User: The target is beta-L-arabinobiosidase (hypBA2) from Bifidobacterium longum subsp. longum.

Target sequence: TNVDSASKSTTNVAKDADVTGTTYAEKDTNYPAKNAVDGKTVMESFWGTKGSENKTDTLNIKFKDGKQKIDDIRLYFYQSSSSQTISGYAEPANYKLEYQKDDGTWAPIADQVRTPNYAGANYNRIQFTPVETTTIRVTFTPQAGMAVGVKEIEAYNT

Starting antibody Fv: VH: QVQLVQSGAEVKKPGASVKVSCKAFGYTFTGYYLHWVRQAPGQGLEWVGWINPYSGGTNYAQKFQGRVTMTRDTSISTAYMELSRLRSDDTAVYYCARDSYGLDAFDIWGQGTMVTVSS VL: DIQMTQSPSSVSASVGDRVTIACRASQSISTYLNWYQQRPGKAPQLLIYAASSLQSGVPSRFSGSGSGTDFTLTINSLQPEDFATYYCQQSYSYPYTFGGGTKLEIK

A model of the two together, with the target as the first chain:
Amino acid sequence: TNVDSASKSTTNVAKDADVTGTTYAEKDTNYPAKNAVDGKTVMESFWGTKGSENKTDTLNIKFKDGKQKIDDIRLYFYQSSSSQTISGYAEPANYKLEYQKDDGTWAPIADQVRTPNYAGANYNRIQFTPVETTTIRVTFTPQAGMAVGVKEIEAYNT
Amino acid sequence: QVQLVQSGAEVKKPGASVKVSCKAFGYTFTGYYLHWVRQAPGQGLEWVGWINPYSGGTNYAQKFQGRVTMTRDTSISTAYMELSRLRSDDTAVYYCARDSYGLDAFDIWGQGTMVTVSS
Amino acid sequence: DIQMTQSPSSVSASVGDRVTIACRASQSISTYLNWYQQRPGKAPQLLIYAASSLQSGVPSRFSGSGSGTDFTLTINSLQPEDFATYYCQQSYSYPYTFGGGTKLEIK
């Protein structure tokens, strides 16, 4: 494994992660949760929440190679435009980042520095005090009248 | 140091409007949501809503929807909360508070602005 | 909306006592539970975030515990400056909501 408190890596450990536990993952087969971890940031490869009756939706990312040390998450949102056939998507109003502790409970990721500070329309980089975990999850609050599309989530140890 | 400084106390008649200001010092104003929380005399705390100072986007508690407007002026690092059609039960101290993403908590509070609504 | 219920509504205690304040959420809020201290005439100040993490500068006699729906603030060895009202607050979902407060009176 590459779980090592002294190691740094340019490897995206979220790629091909197990997304089981993601809310609304199976209600829209065109925009399934696996699209958020497939390594593609193209417009039609995203996890989409359009049609969800949930007040929030959560993307669950269990790392393929088990426990990892991470300090850097990158989120890429899909947004609709007038020239697109896919409508109703915008960046979320808010997103909450959590990691799973060894006892199976969840904790917020502390000491975040977000670039941009609020959810950016496309690219978002979140740097934080390193955590060691097998699983992260992100809970999205959509803007009023909109759905959330996540083109990709990446996780690094930088 | 990091602080939020609010405008002074206001006395208003029922039916009027009030606009409270909240000026940020010592940190990047557009980097944090700013929330408004009120406290009626002898009572607990009640969330009014937030503004995203970067985009200008807002979210209001349903109780205040249609009566509250939150705005900001990024050139002077100042947020505003305007409450219209005032009634006596709007009498309260109004606080602005900074929401820290890493904490999901209000880590910096303004000193409060007393708004008194009486005839 | 998530209702937050605090108990007791007031407590009278002596310097040096251990005081415990409870907060219950109407649904699970994970660990998104904060505690604030409000001294008379002052704005609230953050004590504890994420249920159990002490804010910078807060004395170690304050501690928080709990997850899900049941949370506790504990003050070990109460000091005169701890005379205040204490509020819990959930930051799990909008609208953010507060408990009704617990007024701590020092004999």

Expert: All structures and binding effects discussed here, however plausible, are computed rather than measured.

User: Numbering each chain sequentially, what do heavy Y101W and L103Y do in CDR-H3?

Expert: The calculation rates this design as poorly as the starting antibody, which remains the baseline. Neither settles into a reliable position on the target, so no contacts can be assigned to the larger aromatic side chains.

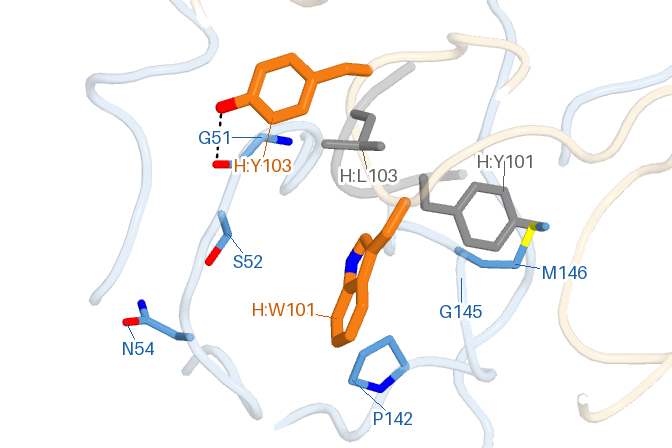
Heavy Y101W and L103Y, with the old binder laid onto the new pose, old side chains in gray, new ones in orange, and target Gly51, Ser52, Asn54, Pro142 and Met146 in blue. Only one of the repeated predictions is pictured each time, with dashes for its possible hydrogen bonds; the text goes by what most predictions agree on, which may be fewer bonds.

User: What about heavy G31L in CDR-H1?

Expert: It is predicted to make no difference. Leucine adds a hydrophobic side chain where glycine has none, but the antibody's placement stays uncertain and the mutation is dropped.

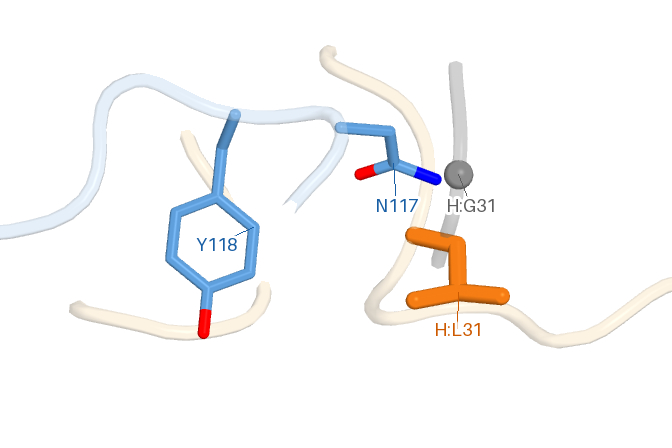
Heavy G31L with target Asn117 and Tyr118.

User: And heavy Y54N and G102A with light S93T?

Expert: The predicted result is just as poor, so the baseline stands. These mutations span CDR-H2, CDR-H3 and CDR-L3, yet still yield no dependable interface to interpret.

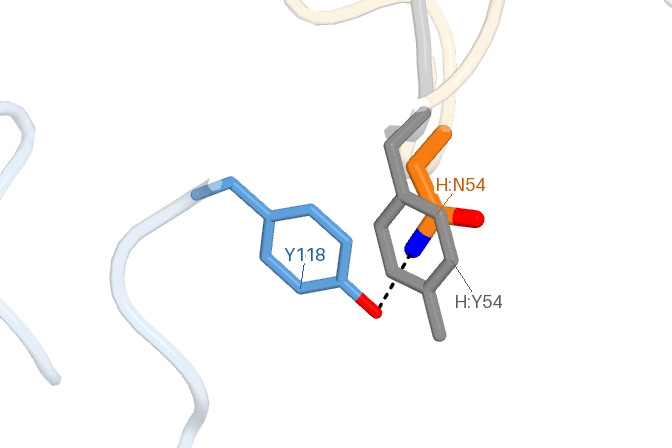
Heavy Y54N with target Tyr118.

User: What happens with light T31S and Y32W in CDR-L1?

Expert: This pair is strongly favored by the calculation and becomes the baseline. The antibody now takes up a defined position. Light Ser31 hydrogen-bonds to the backbone of target Trp106 and rests against target Pro108. Light Trp32 lies against target Lys96, Glu98 and Pro108, and hydrogen-bonds to that glutamate.

A broad indole plausibly suits this patch because it can cover both the proline ring and the hydrocarbon stems of the charged residues. Since the mutations arrive together, this design alone cannot divide the credit.

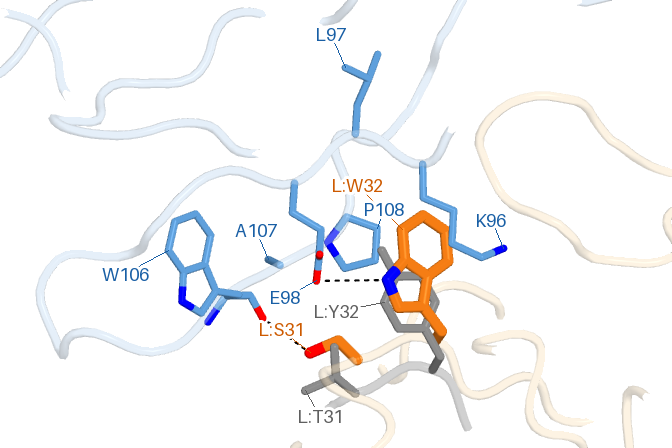
Light T31S and Y32W with target Lys96, Glu98, Trp106 and Pro108.

User: How does heavy G31S fare?

Expert: It is predicted to be tolerated, with too little change to be kept. The backbone at heavy position 31 already hydrogen-bonds to target Asn117, and serine adds a side-chain bond to it. That gain may be offset elsewhere: heavy Tyr33 and Trp50 lose contacts with target Ala93, and light Trp32 loses its bond to target Glu98.

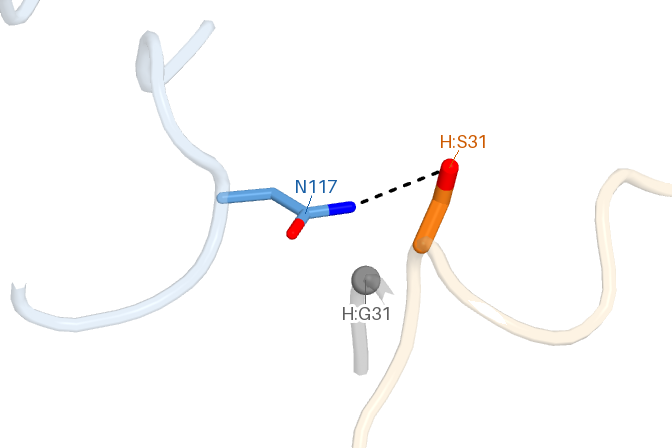
Heavy G31S with target Asn117.

User: What if light W32Y restores the original tyrosine?

Expert: The calculation disfavors it, so tryptophan stays. Tyrosine touches the same target residues, Lys96, Glu98 and Pro108, but lacks the hydrogen bond to Glu98. The bond to the target Trp106 backbone passes from light Ser31 to light Ser30, and heavy Tyr101 gains contact with target Gln112 and Val113.

This isolates a contribution from tryptophan. Its larger surface is a likelier reason than its hydrogen bond, which the preceding design loses without a net penalty.

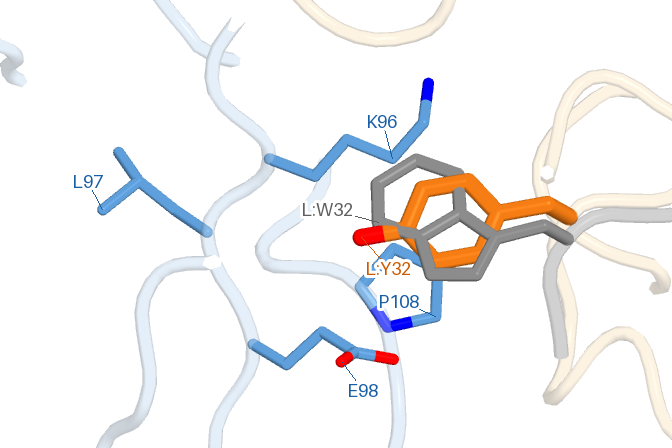
Light W32Y with target Lys96, Leu97, Glu98 and Pro108.

User: And light W32Y together with heavy Y101H?

Expert: That is probably damaging in the prediction, and the baseline holds. Light Tyr32 again lacks the bond to target Glu98. In CDR-H3, heavy Tyr101 leans on target Asn117, whereas the smaller histidine only grazes target Gln112.

Heavy Tyr32 and Gly102 gain bonds to target Asn117 and Arg114, respectively. However, the salt bridge from heavy Asp104 to target Lys96 disappears, as do hydrogen bonds from light Ser30 and Ser31. The histidine's own effect cannot be separated out.

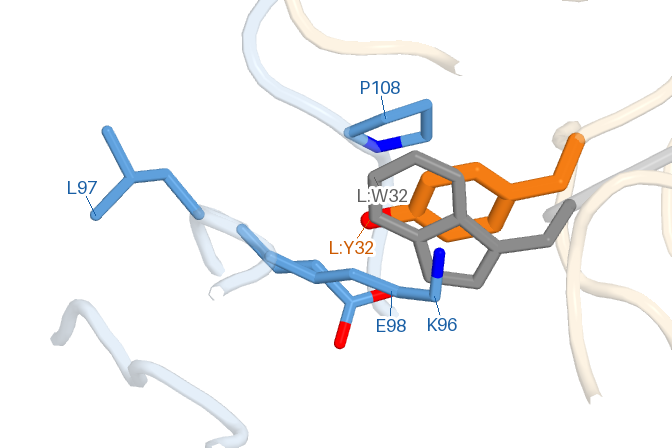
Light W32Y in this pairing, with target Lys96, Leu97, Glu98 and Pro108.

User: What comes of heavy Y32E, Y33F and G102Y?

Expert: The set is predicted to be roughly neutral and is not adopted. Heavy position 32 hardly reaches target Asn117 with either residue. Lacking a hydroxyl, heavy Phe33 gives up the bond to the target Ala93 backbone and sits against target Asn94. Heavy Tyr102 trades glycine's backbone bond to target Gln112 for packing against Gln112 and Arg114.

Heavy Tyr101 gains bonds to the target backbone from Pro116 to Tyr118, while the light chain loses contacts with target Glu98, Trp106 and Pro108. The gains and losses appear to cancel.

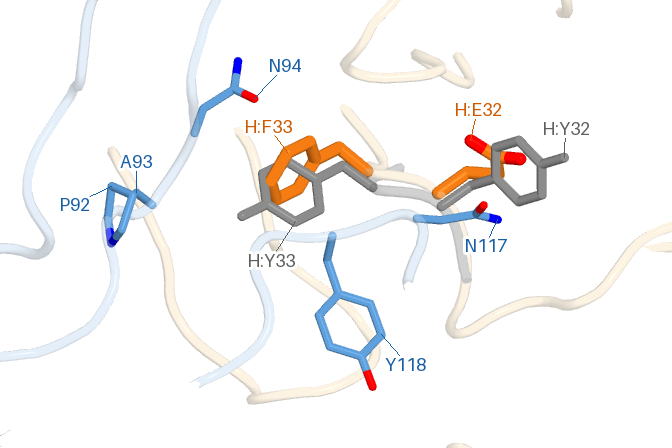
Heavy Y32E and Y33F with target Ala93, Asn94, Asn117 and Tyr118.

User: How about heavy Y54N and L103Y with light S53R?

Expert: This design is slightly favored by the calculation, and all three mutations enter the baseline. Where heavy Leu103 only brushes target Ile109, Ala110 and Asp111, tyrosine hydrogen-bonds to the backbone of Ile109 and Asp111. In CDR-L2, light Ser53 has no lasting contact, but the long, positive arginine reaches target Ala110 and forms a salt bridge with Asp111. Heavy Asn54 touches target Tyr118, as the tyrosine it replaces does.

Elsewhere, light Asp1 gains a salt bridge to target Lys55, while light Ser31 and Trp32 lose their hydrogen bonds. Engaging the stretch around target Asp111 may explain the small gain, though no single mutation can claim it.

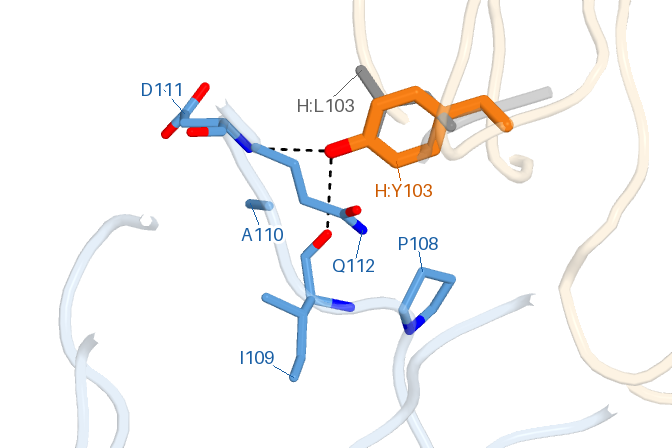
Heavy L103Y with target Pro108, Ile109, Ala110, Asp111 and Gln112.

User: What does heavy G102A do by itself?

Expert: It is predicted to be advantageous and joins the baseline. Glycine scarcely meets target Gln112 and Arg114, whereas alanine settles against Gln112. Heavy Tyr33 and Asp99 also gain hydrogen bonds to target Tyr118. Heavy Tyr33 shifts its packing from target Ala93 to Tyr118, which heavy Asn54 releases.

The methyl group may fill a small gap and steady the loop. The same mutation does not rescue the earlier design with heavy Y54N and light S93T, so its benefit seems to need an established interface.

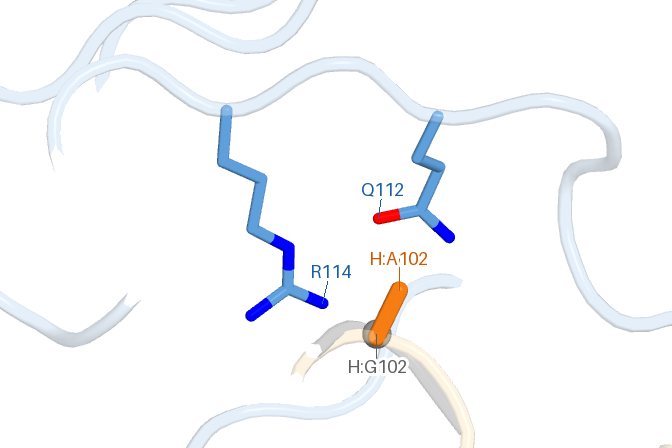
Heavy G102A with target Gln112 and Arg114.

User: What does heavy Y103S do?

Expert: The calculation strongly disfavors it, and tyrosine is retained. Serine loses the bonds to the backbone of target Ile109 and Asp111 and finds no stable partner. Heavy Tyr33 also loses its hydrogen bonds to target Ala93 and Tyr118, and new packing on target Ala93, Asn117 and Ala144 does not compensate.

Serine's hydroxyl presumably cannot reach far enough. Since leucine here supports a defined interface without those bonds, bulk probably matters too.

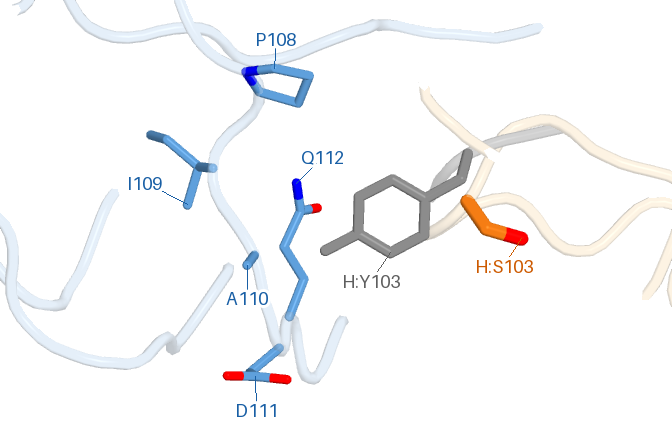
Heavy Y103S with target Pro108, Ile109, Ala110, Asp111 and Gln112.

User: What about light W32Y paired with light Y92W in CDR-L3?

Expert: The pair is predicted to be tolerated, without displacing the baseline. Light Tyr32 keeps the packing on target Lys96, Glu98 and Pro108 and bonds to the target Leu97 backbone. Light Tyr92 only skims the surface, but tryptophan presses against target Lys96 and Thr139, with its backbone bonding to Lys96. Heavy Tyr103 also gains contact with target Pro108.

The larger ring at light position 92 may make up for the smaller one at 32, although Y92W is not tested alone and the baseline has changed since the earlier reversions.

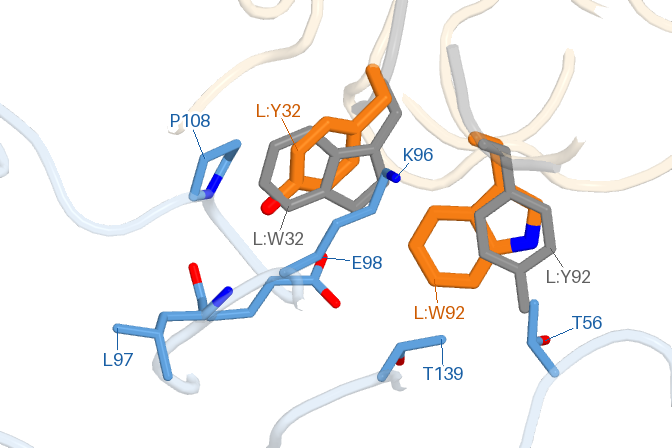
Light W32Y and Y92W with target Lys96, Leu97, Glu98, Pro108 and Thr139.

User: And heavy G57N in CDR-H2?

Expert: The prediction is essentially unchanged, so glycine stays. Asparagine hydrogen-bonds to target Gln143 from a position that otherwise makes no persistent contact. Heavy Tyr33 gains packing on target Ala93, and light Tyr96 bonds to target Asn94. The contacts do not explain why these additions bring no benefit.

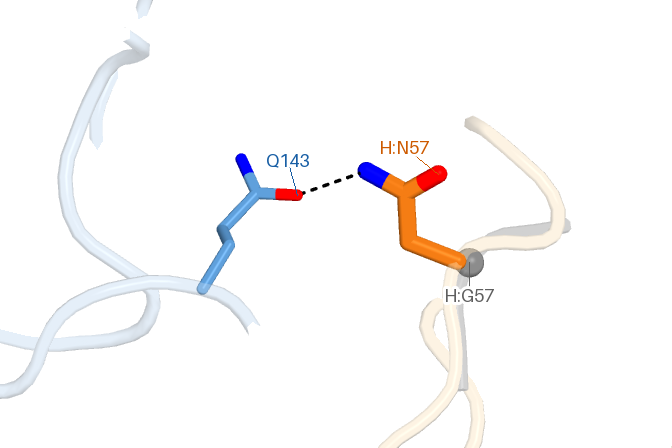
Heavy G57N with target Gln143.

User: What if heavy G31S accompanies light W32Y and Y92W?

Expert: The calculation neither favors nor disfavors this design, and it is not carried forward. Heavy Ser31 simply keeps glycine's backbone bond to target Asn117. Light Tyr32 preserves the packing at its position, light Trp92 again engages target Lys96 and Thr139, and heavy Tyr103 meets target Pro108.

Possibly offsetting this, light Asp1 and Arg53 lose their salt bridges to target Lys55 and Asp111, and light Ala50 leaves target Pro108.

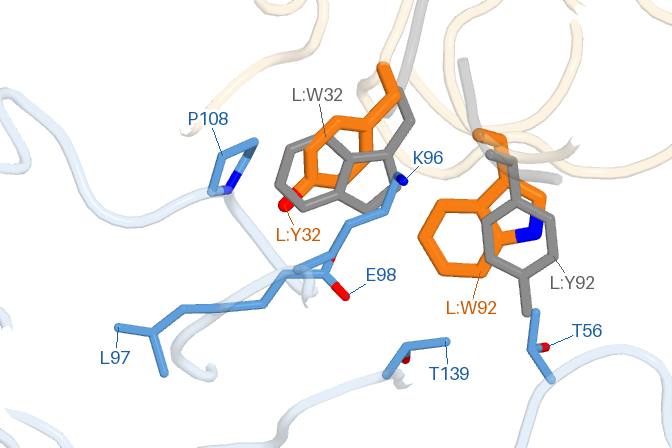
Light W32Y and Y92W with target Thr56, Lys96, Glu98, Pro108 and Thr139.

User: Which design is best overall?

Expert: The one carrying heavy Y54N, G102A and L103Y with light T31S, Y32W and S53R. The calculation favors it far above the start and models its interface with confidence.

Final sequence: VH: QVQLVQSGAEVKKPGASVKVSCKAFGYTFTGYYLHWVRQAPGQGLEWVGWINPNSGGTNYAQKFQGRVTMTRDTSISTAYMELSRLRSDDTAVYYCARDSYAYDAFDIWGQGTMVTVSS VL: DIQMTQSPSSVSASVGDRVTIACRASQSISSWLNWYQQRPGKAPQLLIYAASRLQSGVPSRFSGSGSGTDFTLTINSLQPEDFATYYCQQSYSYPYTFGGGTKLEIK

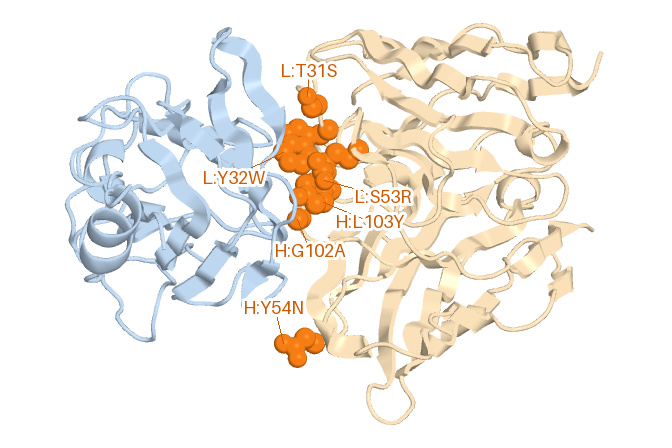
The whole final complex, with the target pale blue, the binder pale orange and side chains that differ from the start as orange spheres.

User: What does this target want from a binder?

Expert: The predictions favor a broad aromatic, preferably tryptophan, at light position 32, covering target Lys96, Glu98 and Pro108. In CDR-H3 they favor a small alanine at heavy 102 against target Gln112, and a bulky, hydrogen-bonding tyrosine at heavy 103 that reaches the backbone of target Ile109 and Asp111.

Around these, heavy Tyr33, Asp99 and Tyr101 gather on target Tyr118. Complementary charges pair heavy Asp104 with target Lys96, light Arg53 with target Asp111, and light Asp1 with target Lys55, though their individual value is untested.

The predictions argue against shrinking heavy 103 to serine or returning light 32 to tyrosine on its own. They give no clear reward for extra hydrogen bonds at heavy 31 or 57, so a new contact is best weighed against what happens across the whole interface.